An aspartate, the first of an adjacent pair in a loop, gave this site its character: in the starting model, both chains of an antibody Fv converged on it. It belonged to the target, a Thoeris anti-defense 2-like domain-containing protein from Eubacteriales.

Target sequence: MYIHEAVREALKKNTLIIRASAKETESDTYSAIRPTNSYDTCLLLVMKGERIDRACRWWNPTADDLMADDWTVIKE

Starting Fv: VH: EVQLVQSGAEVKKPGASVKVSCKASGYTFTNRWTHWVRQAPGQGLEWIGGIFPRFDVTKYRQKFQGRVTMTADTSTSTVYMELSSLRSEDTAVYYCARANSFYTSSGYYYYLAVWGQGTLVTVSS VL: DVQVTQSPSSLSASVGDRVTITCRSSQSDPLFLSPHRISWYLHKPGKAPQLLIYEASKRASGVPDRFSGSGSGTDFTLTISSLQPEDFATYYCMQQYYSRATFGQGTKVEIK

Predicted complex (target, then binder):
């Protein structure tokens, strides 16, 4: 799905969004996004396995992120 | 050694379903896209869709949406493609393929590097 | 969806000839006009497809030097510099559109 569809679903279901193209060949680490309407904007979550390893404020999407059709939702 | 081994040929009647398996070995199957491509007799290659097993993410070509289901069994490193409501035009050789992918500053890219041997599905009355 | 058109649909050529196959995308969006989204495949009857070229111009492992790819924007080319008897096959380009892909209709290369 496109990012605006994934964000709508994630806010509705209280889930995260991720690019399904994530690559994990060398580690169990990947990035997921928590959509919010707060002053922190969307959070960038560095995931390790099923745990949140680190949370960063102010995720900055690229043009590729905004145009991509491979967004999906995942449970925390 | 990287391999994709598919299930054997199948003969089905119109309206039935078929489930083709694709067993992966020699790589971390859960962290790779597996795609499905078919070729009907006298036709070109047709992309059906793909699955990323780690997050159970699927993507289907729109014409197959609602008829195709892709699943994965991580304990056996096997991907399945199920096609329902079969018609004679679904007669084809079905291939699974592992994507190799990479990121650049301009985005995410992939190509279909390793292919299964193919599975003939014949739909006839 | 994006349509991908190959030209020609078929051709006949002699061993040693230079063969050129073109692939054109209906996609005009600048974000999708990257050569990294194009790959080329060889397909012979009774065998699985084989990757020849990825990222528009990079040869896959074991692919002979006579195969080359080029192009940009919506237009891409596969060239066989000196056709060999084993090059009788159908050739496909594939364009990636993020998580989706579309194959061209194929180009059948017949020797002689």
């Amino acid at each position: 799905m496109y990012i605006h569809e994934a964000v709508r679903e994630a806010l509705k279901k209280n889930t995260l969004i991720i690019r399904a193209s994530a690559k994990e060949t060398e580690s169990d680490t990947y990035s997921a996004i928590r959509p919010t309407n707060s002053y922190d904007t969307c959070l960038l979550l560095v995931m390790k396995g099923e745990r949140i390893d680190r949370a960063c404020r102010w995720w900055n999407p690229t043009a590729d992120d905004l145009m991509a059709d491979d967004w999906t939702v995942i449970k925390e | 050694e990287v391999q994709l081994v598919q299930s054997g040929a199948e003969v089905k009647k119109p309206g039935a379903s078929v489930k083709v398996s694709c067993k992966a070995s020699g790589y971390t199957f859960t962290n790779r896209w597996t795609h499905w491509v078919r070729q009907a007799p006298g036709q070109g290659l047709e992309w059906i869709g793909g699955i990323f097993p780690r997050f159970d993410v699927t993507k289907y070509r729109q014409k197959f949406q609602g008829r195709v289901t892709m699943t994965a069994d991580t304990s056996t490193s096997t991907v399945y493609m199920e096609l329902s409501s079969l018609r004679s035009e679904d007669t084809a050789v079905y291939y699974c393929a592992r994507a190799n992918s990479f990121y650049t500053s301009s985005g995410y890219y992939y190509y279909l590097a390793v292919w299964g041997q193919g599975t003939l599905v014949t739909v006839s009355s | 969806d994006v349509q991908v058109t190959q030209s020609p649909s078929s051709l006949s050529a002699s061993v040693g000839d230079r063969v050129t196959i073109t692939c054109r995308s209906s996609q005009s969006d600048p974000l999708f006009l990257s050569p990294h989204r194009i790959s080329w495949y060889l397909h012979k009857p009774g065998k699985a497809p084989q990757l020849l070229i990825y990222e528009a111009s990079k040869r896959a492992s074991g692919v002979p030097d006579r195969f080359s790819g080029s192009g940009s924007g919506t237009d891409f080319t596969l060239t066989i510099s000196s056709l060999q008897p084993e090059d009788f096959a159908t050739y496909y380009c594939m364009q990636q559109y993020y998580s989706r892909a579309t194959f061209g209709q194929g180009t059948k290369v017949e020797i002689k």

All structures and changes in binding were computed, and none was measured at the bench. Numbering runs sequentially along each chain rather than by an antibody scheme, and binder residues are marked VH or VL.

That aspartate, target D69, formed a salt bridge with VL R100 and hydrogen bonds with VL S99 and, through its backbone, VH K59. Nearby, VL L31, F32 and Y98 gathered around target M67, while VH F55 rested on target I18, Y30 and I74.

## Mutant 1: VH S101G

VH S101G, in CDR-H3, was predicted to boost binding. The serine had no lasting contact, whereas the glycine backbone hydrogen-bonded to target E24, perhaps because glycine allows conformations that serine resists. VH W33 also took over from VH Y103 as the hydrogen-bond partner of target S21 and settled against target D70. This mutant became the current lead.

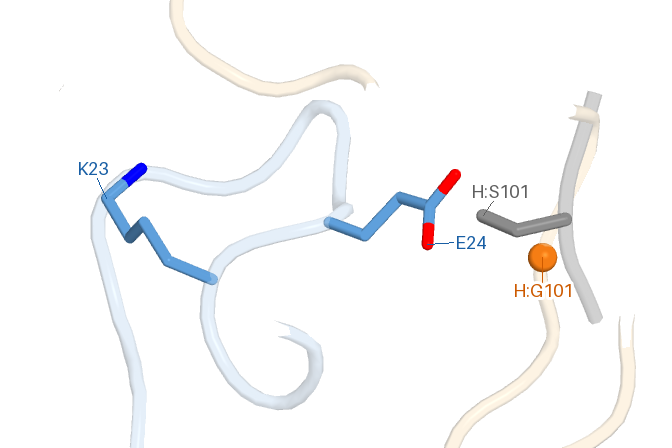
VH S101G beside target K23 and E24, with the old side chain gray, the new one orange and target residues blue. Here and below, any dashes link polar atoms that lie close in one sampled model; the description keeps to bonds found in a majority of the models.

## Mutant 2: VH Y110F

Predicted binding was reduced by VH Y110F in CDR-H3. Neither ring engaged the target consistently, although VL L31 lost its contact with target A63. The contacts did not explain why the hydroxyl mattered, and the tyrosine stayed.

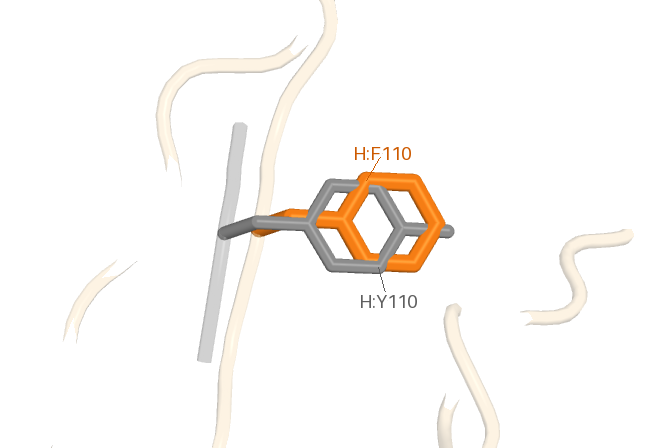
VH Y110F, with no target residue near enough to be drawn.

## Mutant 3: VL Y98T+S99R

The CDR-L3 pair VL Y98T+S99R was predicted to diminish binding sharply. In the current lead, the tyrosine lay across target D64, M67 and A68, and the serine held target D69. The mutant could not be placed reliably on the target, so there were no new contacts to interpret. Both mutations were dropped.

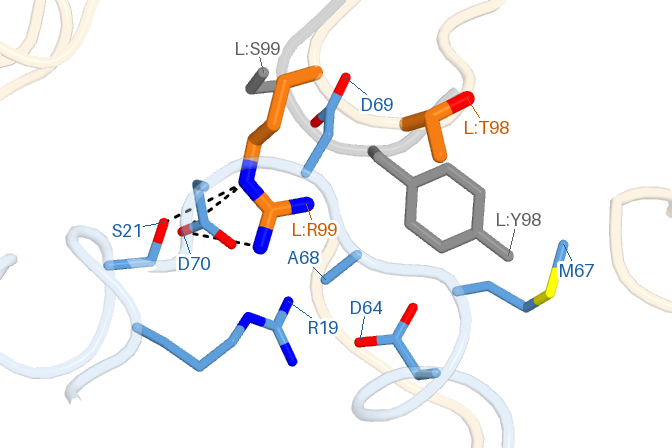
VL Y98T+S99R with target R19, S21, D64, M67, A68, D69 and D70.

## Mutant 4: VL L31I

With VL L31I in CDR-L1, predicted binding was essentially unchanged. Leucine touched target A63 and M67, while isoleucine reached only M67, suggesting that the alanine contact counted for little. Leucine was retained.

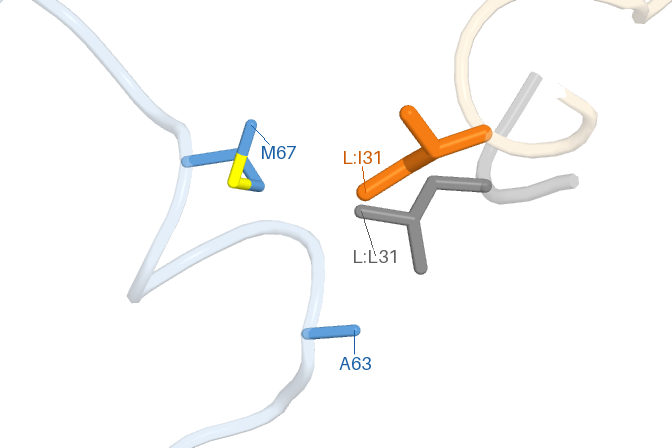
VL L31I next to target A63 and M67.

## Mutant 5: VL S99H

VL S99H reduced predicted binding. Serine had hydrogen-bonded to target D69 through both backbone and side chain; histidine turned to target D70 instead, and VH W33 lost its hold on target S21 and D70. The ring was probably too large for the serine's niche. Despite a new salt bridge from VH K59 to target D69, the mutant was set aside.

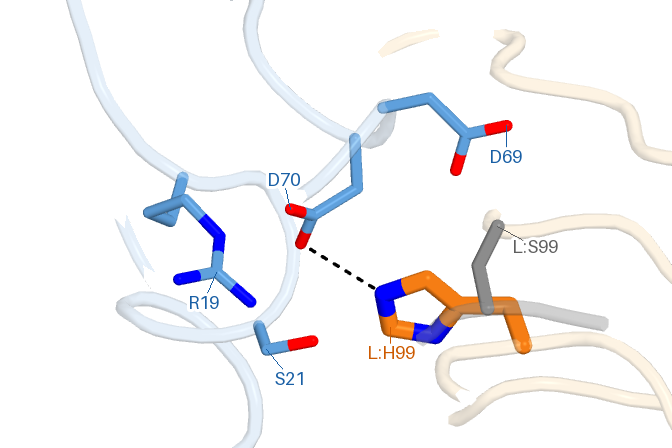
VL S99H among target R19, S21, D69 and D70.

## Mutant 6: VH K59N+N100R

Predicted binding improved with VH K59N+N100R. In CDR-H2, the new asparagine kept the hydrogen bond to the target D69 backbone without the lysine's packing there, and nearby VH V57 gained contact with target D70. VH position 100, in CDR-H3, only grazed target E24 before and after. This mutant could not apportion the credit, and both mutations entered the current lead.

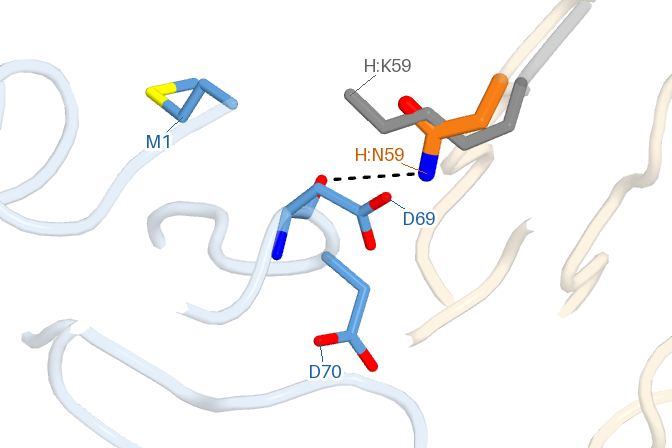
VH K59N with target M1, D69 and D70.

## Mutant 7: VH G101R+Y103L

VH G101R+Y103L was predicted to diminish binding. Arginine traded the glycine's bond with target E24 for bonds to the backbone of target S21 and K23. Leucine replaced none of the tyrosine's contacts with target R19, A22 and D65, and VH Y108 also lost its hydrogen bond to target E24. Either mutation could have been responsible, and neither was kept.

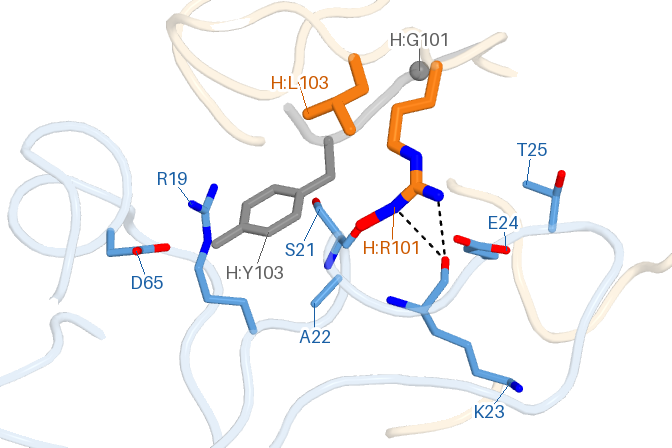
VH G101R+Y103L with target R19, S21 through T25, and D65.

## Mutant 8: VH N31K + VL Y97L

Combining VH N31K + VL Y97L greatly reduced predicted binding. In CDR-H1, the asparagine had leaned on target K23 and bonded to the target T25 backbone; lysine reached to the backbone of target S27 instead. VL position 97 stayed at the fringe of target D69, while VH Y103 lost target R19 and D65. The pair was discarded, with the individual effects unresolved.

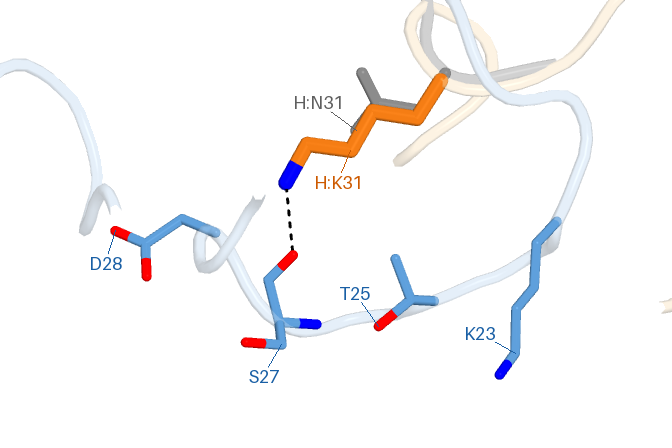
VH N31K near target K23, T25, S27 and D28.

## Mutant 9: VH A99Y + VL Y98V

VH A99Y + VL Y98V was predicted to diminish binding severely. The new CDR-H3 tyrosine packed against and hydrogen-bonded to target E24, which alanine had scarcely reached. The valine, however, gave up target D64 and M67 and sat on A68 and D70, while VH N59 lost its bond to target D69. Added bulk in one loop or lost coverage in the other might have been the cause, and the current lead stood.

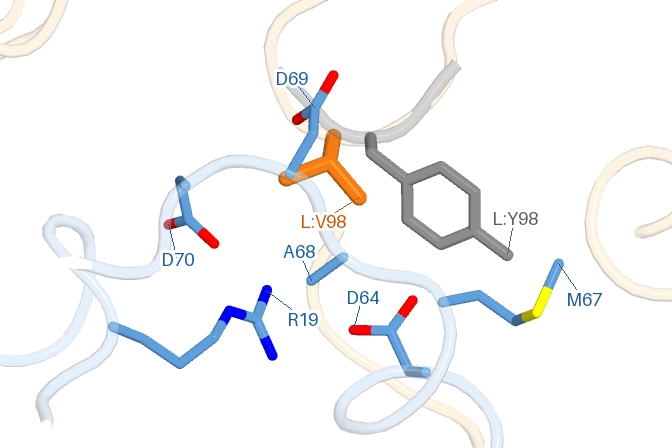
VL Y98V with target R19, D64, M67, A68, D69 and D70.

## Mutant 10: VH N31K

On its own, VH N31K reduced predicted binding and was not kept. The lysine merely brushed the target stretch from K23 to S27, losing the asparagine's packing and hydrogen bond. A positive charge beside target K23 was plausibly unwelcome. The loss was smaller than in mutant 8, implying that VL Y97L had added to it there.

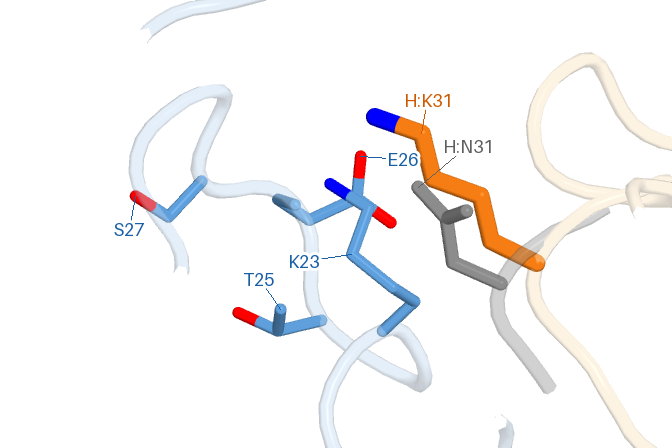
VH N31K alongside target K23, T25, E26 and S27.

## Mutant 11: VH N31D+Y103H

VH N31D+Y103H was predicted to boost binding. Aspartate preserved the packing against target K23 and added a salt bridge, consistent with the charge preference inferred from lysine. Histidine exchanged the tyrosine's contacts with target R19, A22 and D65 for hydrogen bonds to the backbone of target S21 and E24. Either or both could have helped, and they joined the current lead together.

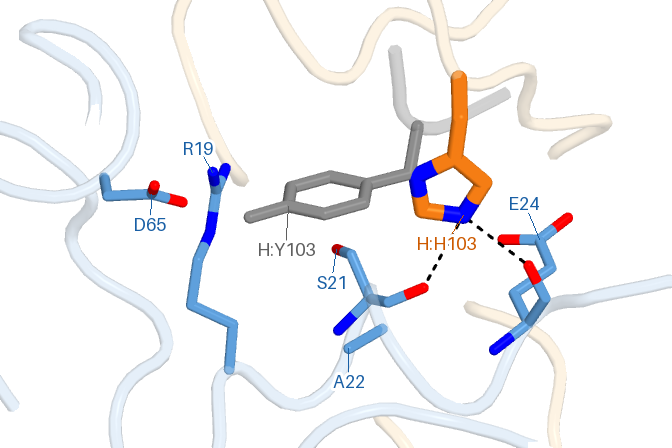
VH Y103H with target R19, S21, A22, E24 and D65.

## Mutant 12: VH V57L + VL R100H

Predicted binding was reduced for VH V57L + VL R100H. Valine had fitted against target A20, D70 and T72, but the longer leucine kept only D70. Histidine, shorter than arginine and mostly neutral, lost the salt bridge to target D69, and the bridge from VH D31 to target K23 also disappeared. Both positions shed contacts, so neither could be singled out, and the pair was dropped.

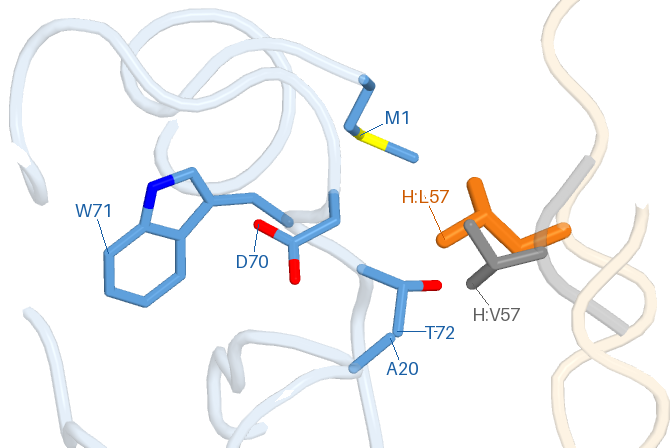
VH V57L with target M1, A20, D70, W71 and T72.

## Mutant 13: VH N59K

The reversion VH N59K was predicted to diminish binding. Both residues bonded to the target D69 backbone, and lysine even added packing, so the contacts offered no clear reason. The comparison did show that asparagine was favored in its own right, and it remained in the current lead.

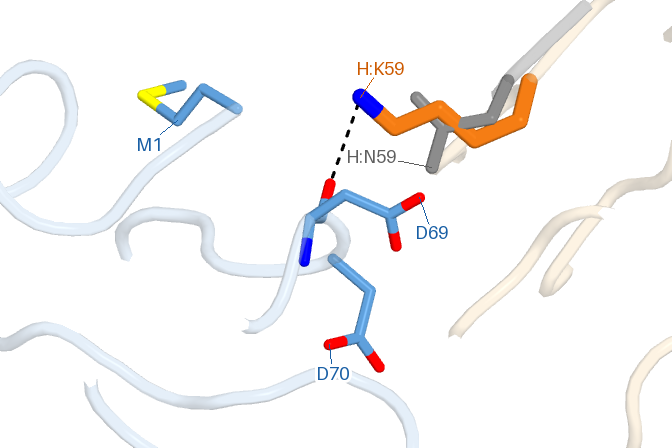
VH N59K beside target M1, D69 and D70.

## Mutant 14: VL S99R

VL S99R alone strongly reduced predicted binding. Arginine formed a salt bridge with target D70, but it abandoned the serine's bonds to target D69 and brought its charge close to target R19. As with histidine, a larger residue seemed to disrupt the grip on D69, here with repulsion added. This mutation may have sufficed to explain mutant 3, and serine stayed.

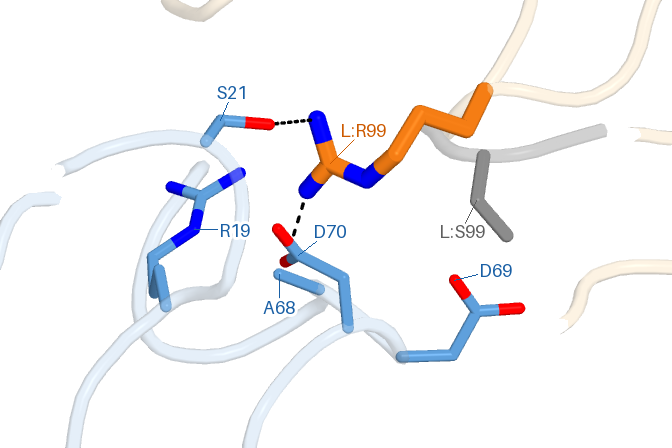
VL S99R among target R19, S21, A68, D69 and D70.

## Mutant 15: VL Y98N

VL Y98N left predicted binding about the same. In place of the ring's spread over target D64, M67 and A68, asparagine hydrogen-bonded to the M67 backbone and nestled against A68 and D69. Elsewhere, VH R32 gained a salt bridge to target E26. The new contacts apparently compensated for the ring, but the current lead kept its tyrosine.

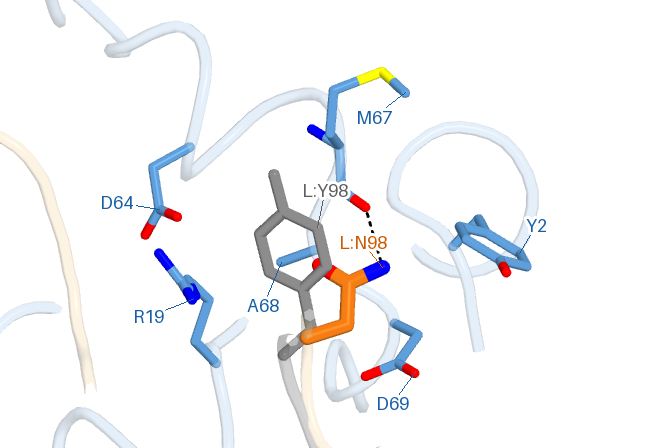
VL Y98N with target Y2, R19, D64, M67, A68 and D69.

## Mutant 16: VH W33S

A large reduction in predicted binding followed VH W33S in CDR-H1. Tryptophan had spanned two target segments, hydrogen-bonding to S21 and pressing on D70, whereas serine offered only a backbone bond to target E24. VH F52 and F55 also lost target K23, suggesting that the indole helped position its neighbors. Tryptophan was retained.

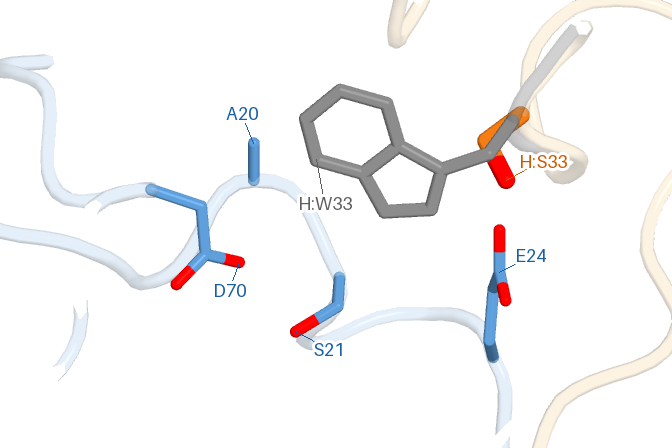
VH W33S with target A20, S21, E24 and D70.

## Mutant 17: VH F52L+Y108R

VH F52L+Y108R was predicted to diminish binding greatly. In CDR-H2, leucine kept target A20 but lost K23. In CDR-H3, arginine gave up the tyrosine's hydrogen bond to target E24 and approached the like-charged target R19. The Fv shifted on the target, and the salt bridge from VH D31 to target K23 broke. Lost packing and repulsion may both have contributed, and neither mutation was adopted.

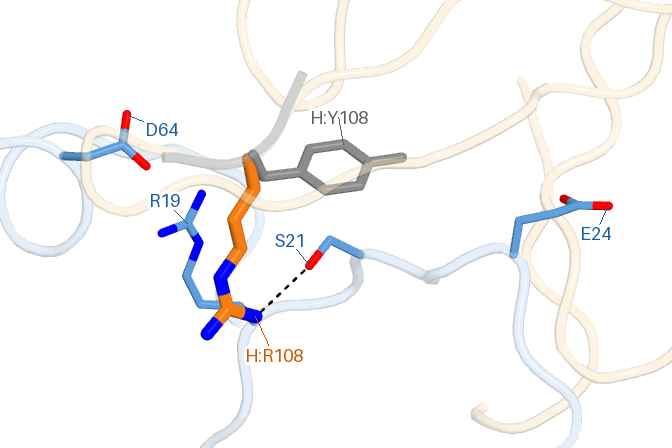
VH Y108R near target R19, S21, E24 and D64.

## The final design

The best design was mutant 11, carrying VH N31D+K59N+N100R+S101G+Y103H with VL unchanged. Its predicted binding was greatly improved over the start, and its interface was modelled with confidence.

Final Fv: VH: EVQLVQSGAEVKKPGASVKVSCKASGYTFTDRWTHWVRQAPGQGLEWIGGIFPRFDVTNYRQKFQGRVTMTADTSTSTVYMELSSLRSEDTAVYYCARARGFHTSSGYYYYLAVWGQGTLVTVSS VL: DVQVTQSPSSLSASVGDRVTITCRSSQSDPLFLSPHRISWYLHKPGKAPQLLIYEASKRASGVPDRFSGSGSGTDFTLTISSLQPEDFATYYCMQQYYSRATFGQGTKVEIK

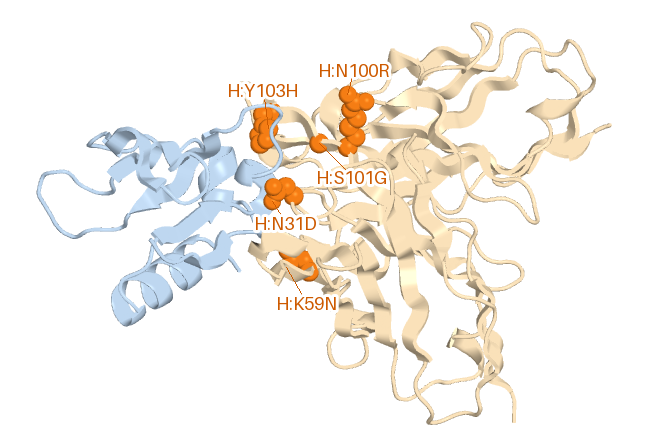
The whole final complex, with the target pale blue, the binder pale orange and side chains that differ from the start as orange spheres.

## What this target wants

Around target D69, the predictions favored compact polar residues, VL S99 and VH N59, alongside a salt bridge from VL R100. Along target S21 to E24, they favored glycine at VH 101, together with an acid at VH 31 facing K23 and a histidine at VH 103 bonding to the backbone, although those two were tested only as a pair.

Between these polar regions, the preferred models kept a large aromatic, VH W33, bridging target S21 and D70. VH F52, F55 and V57 covered the target patch of I18, A20, T72 and I74, and VH Y108 linked target E24 and D64, though none of these was mutated alone. The edge near target M67 was more tolerant, accepting isoleucine at VL 31 or asparagine at VL 98.

The predictions argued against bulk at VL 99, shrinking VH W33, removing the VH Y110 hydroxyl, and placing new positive charge near target R19 or K23. Despite the site's many acidic residues, a new salt bridge was not enough to improve predicted binding when it came at the cost of the hydrogen bonds to target D69.